Researcher: The target is an SprT-like domain-containing protein from Acidobacteriota: MLVTVRHQAQAILRAAGWDLRPCPIVWSPRMSRCAGLFVVEKDRRGVWHPEIRLSIPLLRRRDRAWPVQVCGCHCRTPEEVVRRILEHELIHYKLWAEGVDFGHTDRFRQLAWEAFQHSAITHGIGHEEP

The starting nanobody, numbered sequentially along its chain: QVQLVESGGGLVQAGGSLRLSCAASGYISGLKNMGWYRQAPGKERELVAGISVYSSRTYYADSVKGRFTISRDNAKNTVYLQMNSLKPEDTAVYYCAAIRIGYGITTYWGQGTQVTVSS

Predicted structure:
């Protein structure tokens, strides 16, 4: 039985010891350029809302050749691909929650390696996020 | 609970090479990765290079890619940092680190070894 991406993200945060509230995660059917994206948008009341978006076209493909490199990790299943993308987007979330530059900074690269052993900050599938 | 002993630092002219070593002992079961961090005067400590204990995956900071090589001798629980084409901006105290993951991230640190690169 597949674990939902929300449950998977919660497990990732707990294993890393990051004391953060769950970040909303949505599957996007129109997102065809990037495999994952971390977005922060201000609502009409001035409150900032973080969100992780996952690409249906890129992450739920049935015709992919395996293995595939994602974040510098060899992935052999769609579930492994989704996990590596989630791990990457959750680093953006952690840095944003810390109130610092949440782009692909040296701090981002350091966290990606320390927590998840990602040897690259590029997704390796689709285009790189901005 | 984990002891890390560094060696190999020193003074070298720009363009030269040094090889750092770090031997791990104590309760080393379950370590996920080992690596090298550095801290220059007035700067924050930064990750320089890392190596996975369980795979061949490695990490290099952009500033050292192509010049530094990390390696591990599994039999000796020792990691090495080969530093070639050294530049004055590589001058720093270099720290060996080992990371364990479980209920958070725990980092074990060595004492540090000084690397000084002169013009």
């Amino acid at each position: 039985m597949l674990v939902t991406v929300r449950h998977q993200a919660q497990a990732i945060l707990r294993a890393a010891g990051w004391d953060l509230r769950p970040c909303p995660i949505v599957w996007s059917p129109r997102m065809s350029r990037c495999a994952g994206l971390f977005v922060v948008e201000k609502d009409r009341r001035g409150v900032w809302h973080p969100e992780i978006r996952l690409s249906i076209p890129l992450l739920r493909r049935r015709d992919r050749a395996w293995p595939v490199q994602v974040c510098g990790c060899h992935c052999r299943t769609p579930e492994e691909v989704v996990r590596r993308i989630l791990e990457h987007e959750l680093i953006h979330y952690k840095l944003w929650a810390e109130g610092v530059d949440f782009g692909h900074t040296d701090r981002f690269r350091q966290l990606a390696w320390e927590a998840f052993q990602h040897s690259a900050i590029t997704h390796g599938i689709g285009h790189e996020e901005p | 609970q984990v002891q890390l002993v560094e060696s190999g630092g020193g003074l070298v002219q720009a363009g030269g090479s040094l090889r750092l070593s770090c031997a791990a002992s104590g309760y080393i079961s379950g370590l996920k990765n080992m690596g090298w961090y550095r801290q220059a005067p007035g700067k924050e400590r930064e990750l320089v290079a890392g190596i996975s204990v369980y795979s061949s995956r490695t990490y290099y900071a952009d500033s050292v890619k192509g010049r530094f090589t990390i390696s591990r001798d599994n039999a000796k629980n020792t990691v090495y940092l080969q530093m070639n084409s050294l530049k004055p901006e590589d001058t720093a105290v270099y720290y060996c680190a080992a990371i364990r993951i479980g209920y958070g991230i725990t980092t074990y640190w060595g004492q540090g070894t000084q690397v000084t690169v002169s013009s």

Modeller: All structures and binding effects here come from computation rather than measurement.

Researcher: If the starting design acquires N33P in CDR1, which way does binding move?

Modeller: Upward, the prediction says. Asparagine rests against target W113; proline does too, and also reaches Q117. In CDR3, binder G102 gains a backbone hydrogen bond to target A15, and I105 meets target A16. Proline may help by stiffening its loop. This mutant becomes the incumbent.

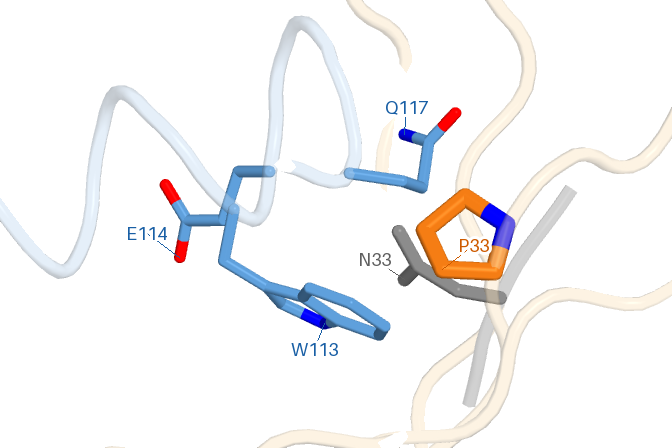
N33P beside target W113, E114 and Q117, with the old side chain gray, the new one orange and target residues blue. Dashes in these pictures mark polar contacts in a single prediction; the text counts only contacts that most of the models share.

Researcher: Would G104I, in CDR3, be a gain or a loss?

Modeller: A large predicted loss. The glycine's backbone hydrogen-bonds to that of target A15, whereas the mutant cannot be placed reliably on the target. A branched side chain may obstruct that close approach.

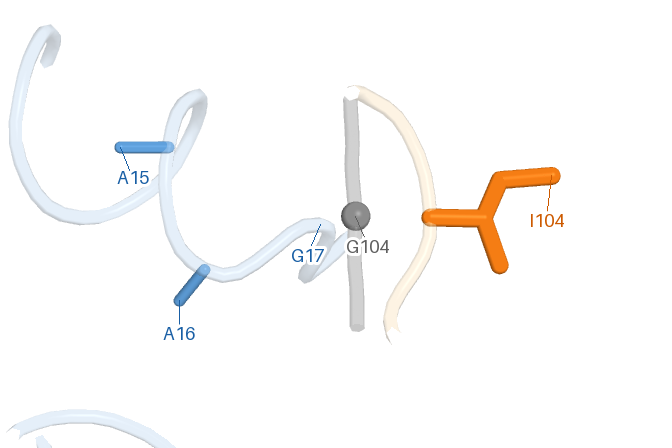
G104I with target A15, A16 and G17.

Researcher: After G104V, does the binder hold the target more or less avidly?

Modeller: Much less avidly, as modelled. Valine makes no lasting contact, and both position 104 and binder G102 lose their bonds to target A15. Even a smaller branched residue seems to disturb the loop.

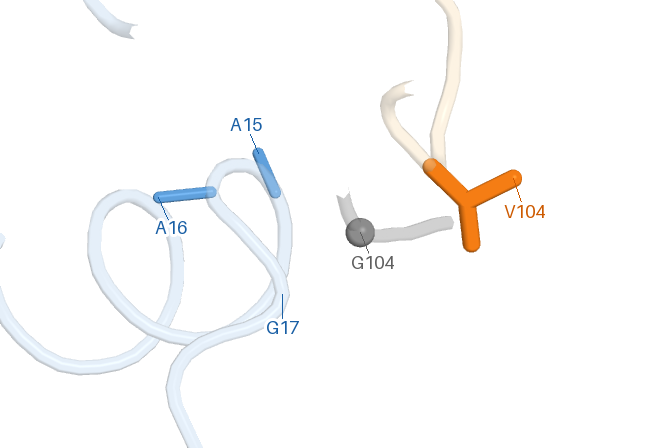
G104V with target A15, A16 and G17.

Researcher: Would you keep or drop I51M, in CDR2?

Modeller: Drop it; predicted binding suffers badly. Either residue only grazes target W113, so the contacts don't explain the fall.

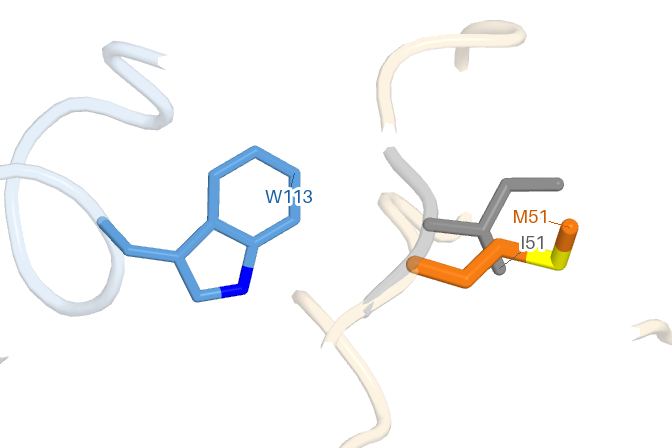
I51M with target W113.

Researcher: Would Y103M, in CDR3, make the binder better?

Modeller: Probably not; the prediction looks about unchanged. Tyrosine brushes target A15, and methionine brushes R14 and A15, so the aromatic ring appears to add little. The incumbent stays.

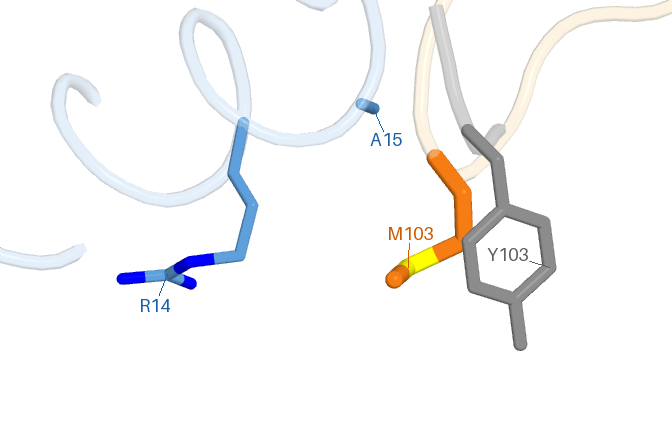
Y103M with target R14 and A15.

Researcher: Suppose the incumbent acquires T58S in CDR2. Where does binding go?

Modeller: Probably nowhere; it is computed to stay roughly flat. Both residues only skim target W113 and S119, suggesting that threonine's methyl group matters little. The edit isn't carried forward.

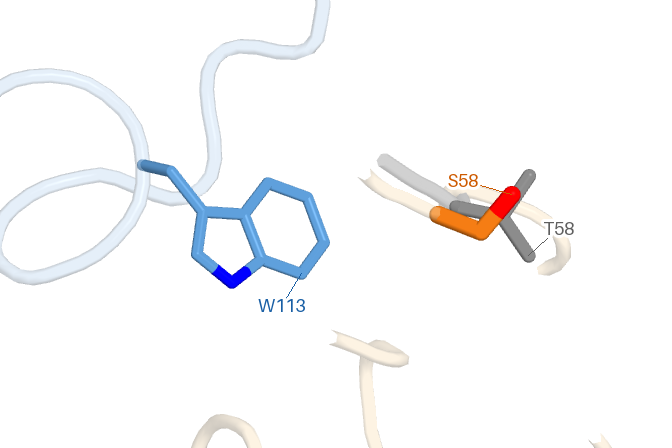
T58S with target W113.

Researcher: Are G50T and Y59R in CDR2, together with G104L, a gain or a loss?

Modeller: A heavy loss in the prediction, with the binder sitting differently. Position 50 goes from grazing target W113 to hydrogen-bonding with G17's backbone. Position 59 leaves target W113 for W18, bringing its positive charge near target K94. Position 104 trades its bond to target A15 for contact with V3 and Q8. No single edit can be blamed, though the other glycine 104 replacements make G104L a suspect.

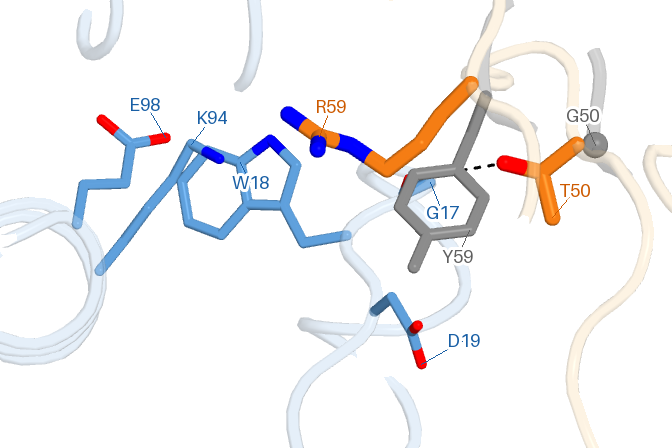
Y59R and G50T, with the old binder laid onto the new pose, near target G17, W18, K94 and E98.

Researcher: After P33Q, G50S and the CDR3 edit G102V, is binding more or less avid?

Modeller: Far less avid, by the prediction. In the incumbent, P33 lies against target W113 and Q117, G50 skims W113, and G102 bonds to target A15. The mutant has no dependable placement, so there are no new contacts to apportion the damage.

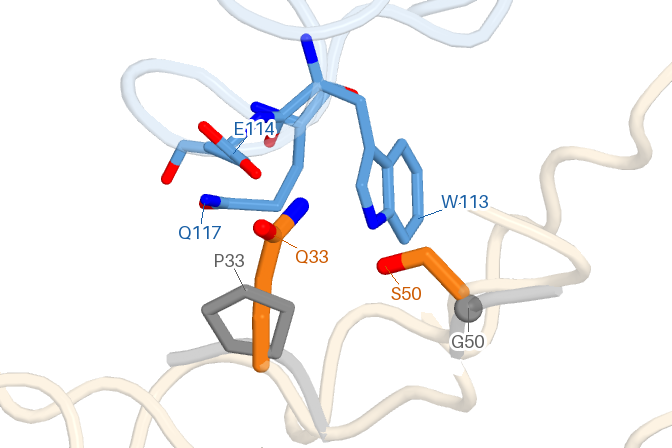
P33Q and G50S, with the mutant laid onto the earlier pose, beside target W113, E114 and Q117.

Researcher: Keep or drop the combination of K32D in CDR1, R57N in CDR2 and I101L in CDR3?

Modeller: Keep it; predicted binding improves. Binder R57 lies against target C73 and W113 and bonds to Q117's backbone, but sits near the similarly positive target R84. Asparagine retains the W113 and Q117 interactions and adds hydrogen bonds to target S119 and G72's backbone. Binder S52 also meets W113.

Meanwhile, position 32 loses its faint touch on target Q117. Position 101 goes from resting on target A15 and A115 to grazing E114, A115 and Q117, and binder G102 loses its A15 bond. Swapping repulsion for hydrogen bonds at 57 is a plausible explanation, but that edit isn't isolated. All three enter the incumbent.

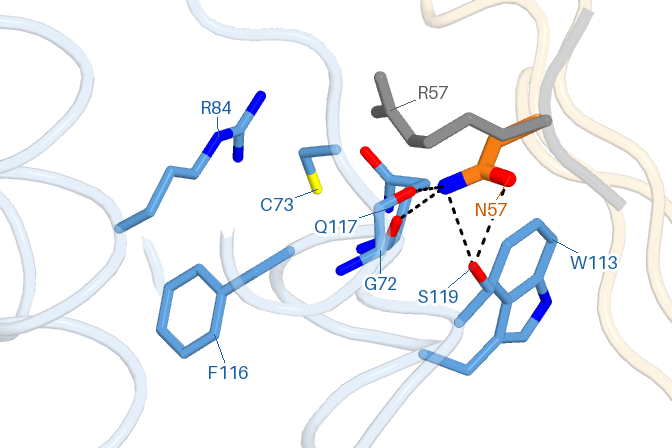
R57N with target G72, C73, R84, W113, Q117 and S119.

Researcher: Would P33I improve the binder?

Modeller: Probably not; it is predicted to be worse. Isoleucine keeps proline's contacts with target W113 and Q117 and adds E114, but binder S52 and N57 both come away from W113. The bulkier residue may gain contact at its neighbours' expense.

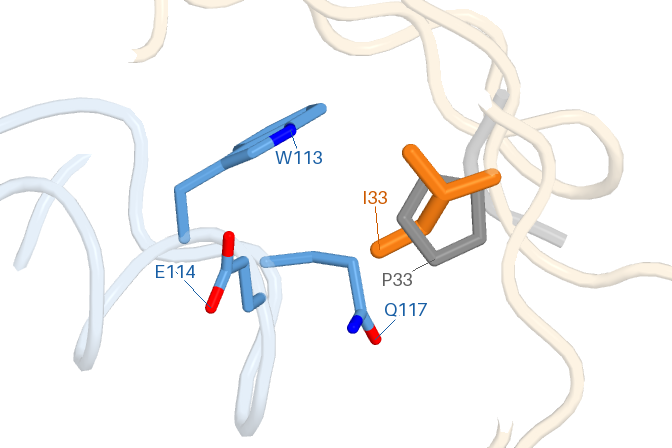
P33I with target W113, E114 and Q117.

Researcher: If the incumbent takes on N57Y, which direction does binding move?

Modeller: Sharply downward, in the model. Asparagine bonds to target G72, Q117 and S119 and touches W113; with tyrosine, no trustworthy binding arrangement emerges. A rigid ring probably cannot reproduce the small amide's hydrogen bonding.

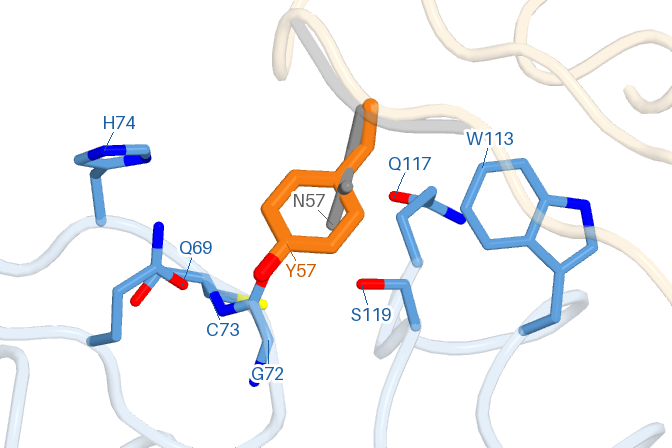
N57Y, with the mutant laid onto the earlier pose, among target G72, C73, H74, W113, Q117 and S119.

Researcher: Is G104P a gain or a loss?

Modeller: A predicted loss. The backbone bond to target A15 disappears and proline finds no stable contact, although binder Y103 now meets target G17. As with isoleucine and valine, glycine's small size or backbone freedom seems to be missed.

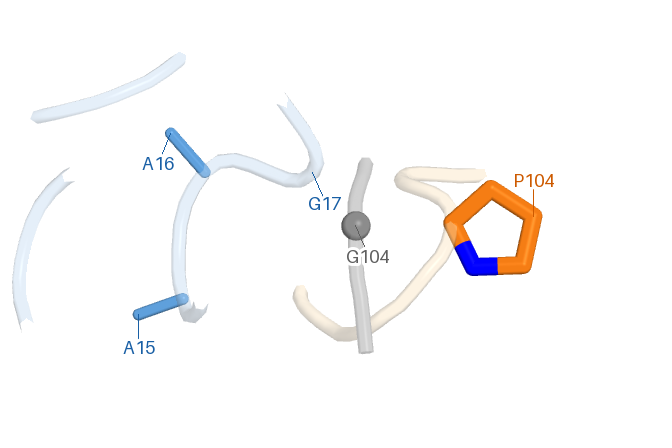
G104P with target A15, A16 and G17.

Researcher: After S56P in CDR2, does the binder hold on more or less avidly?

Modeller: More avidly, the prediction suggests. Serine has no persistent contact and proline merely brushes target H74, so the benefit may be indirect, perhaps through loop shape. Binder D32 now rests against target Q117 and bonds to it through its own backbone, while P33 reaches target E114. Against that, binder L47 and S52 leave target W113, and N57 loses its hydrogen bond to target S119. This is the new incumbent.

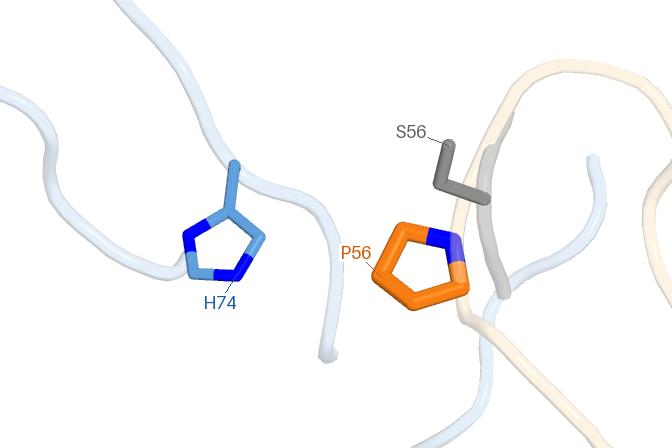
S56P with target H74.

Researcher: Would you keep or drop D32V with N57R and G102Y?

Modeller: Drop it; computed binding falls steeply. Valine loses aspartate's hold on target Q117. Arginine keeps the bond to Q117's backbone and touches target C73, but gives up G72, W113 and S119 and again approaches the positive R84. Tyrosine only grazes target A15, where glycine hydrogen-bonds. Binder P33 also leaves target W113 and E114, and L101 leaves F116, although L47 regains W113. Any of the edits could contribute.

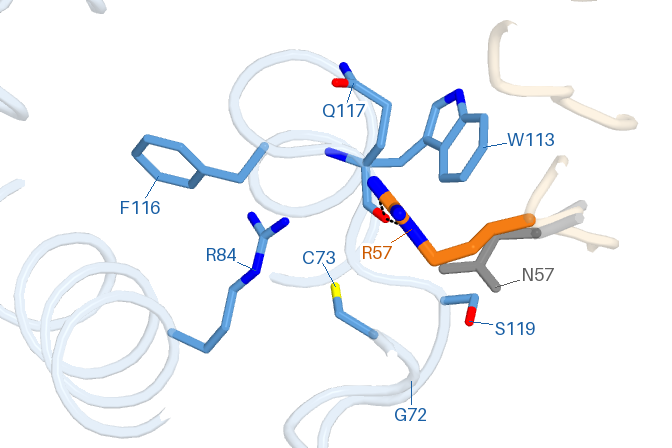
N57R with target G72, C73, R84, W113, Q117 and S119.

Researcher: Would G102S, Y103L and G104P together make the binder better?

Modeller: Probably not; the prediction looks far worse. Leucine rests against target R14, where tyrosine only skims A15, but both glycine positions lose their A15 bonds. Binder D32 loses its bond to target Q117, S52 leaves Q117, and P33 leaves target E114, while L47 regains W113. G104P is unfavorable alone, but the other edits' shares are unknown.

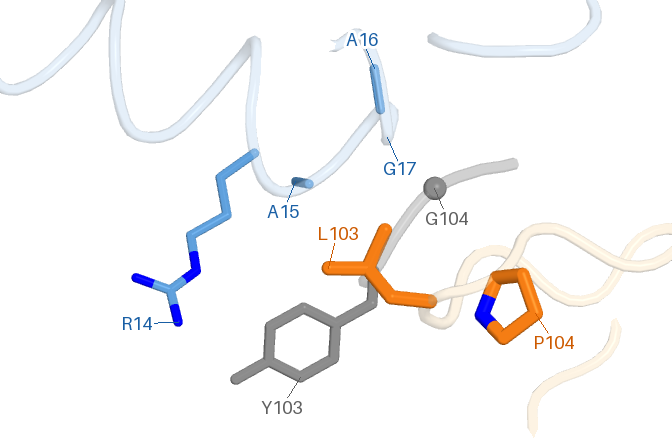
Y103L and G104P with target R14, A15, A16 and G17.

Researcher: Which design is best overall?

Modeller: The incumbent carrying K32D, N33P, S56P, R57N and I101L. It is predicted to bind far better than the start, with a confidently modelled interface: QVQLVESGGGLVQAGGSLRLSCAASGYISGLDPMGWYRQAPGKERELVAGISVYSPNTYYADSVKGRFTISRDNAKNTVYLQMNSLKPEDTAVYYCAAIRLGYGITTYWGQGTQVTVSS

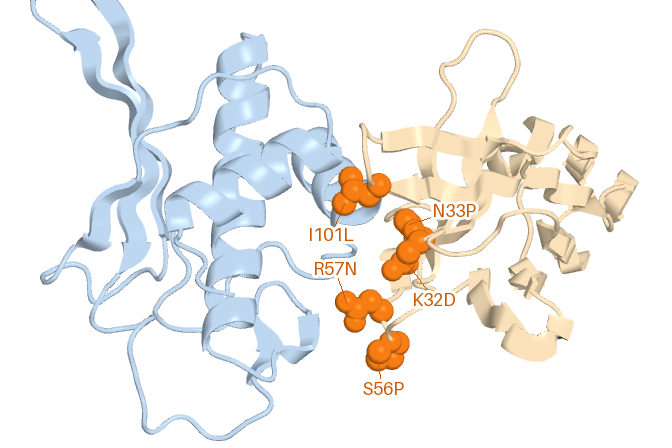
The final complex, with the target pale blue, the binder pale orange and side chains that differ from the start as orange spheres.

Researcher: What does this target want from a binder?

Modeller: The predictions favor covering the target's helical W113 and E114 and the adjoining loop at Q117. Binder P33 touches all three, and proline does better there than asparagine or isoleucine. Binder Y59 lies against target R109 and W113, Y37 hydrogen-bonds to E114, and D32 and S52 meet Q117. At binder 57 they favor a small neutral amide that bonds to the target backbone at G72 and Q117, with proline before it.

In CDR3 they favor glycine at 104, and probably at 102, for backbone bonding to target A15, with hydrophobic L101 and I105 against the A15 and A16 patch. Binder positions 58 and 103 tolerate the edits tried. The predictions argue against replacing G104, methionine at 51, tyrosine at 57 and, less certainly, a positive charge near target R84.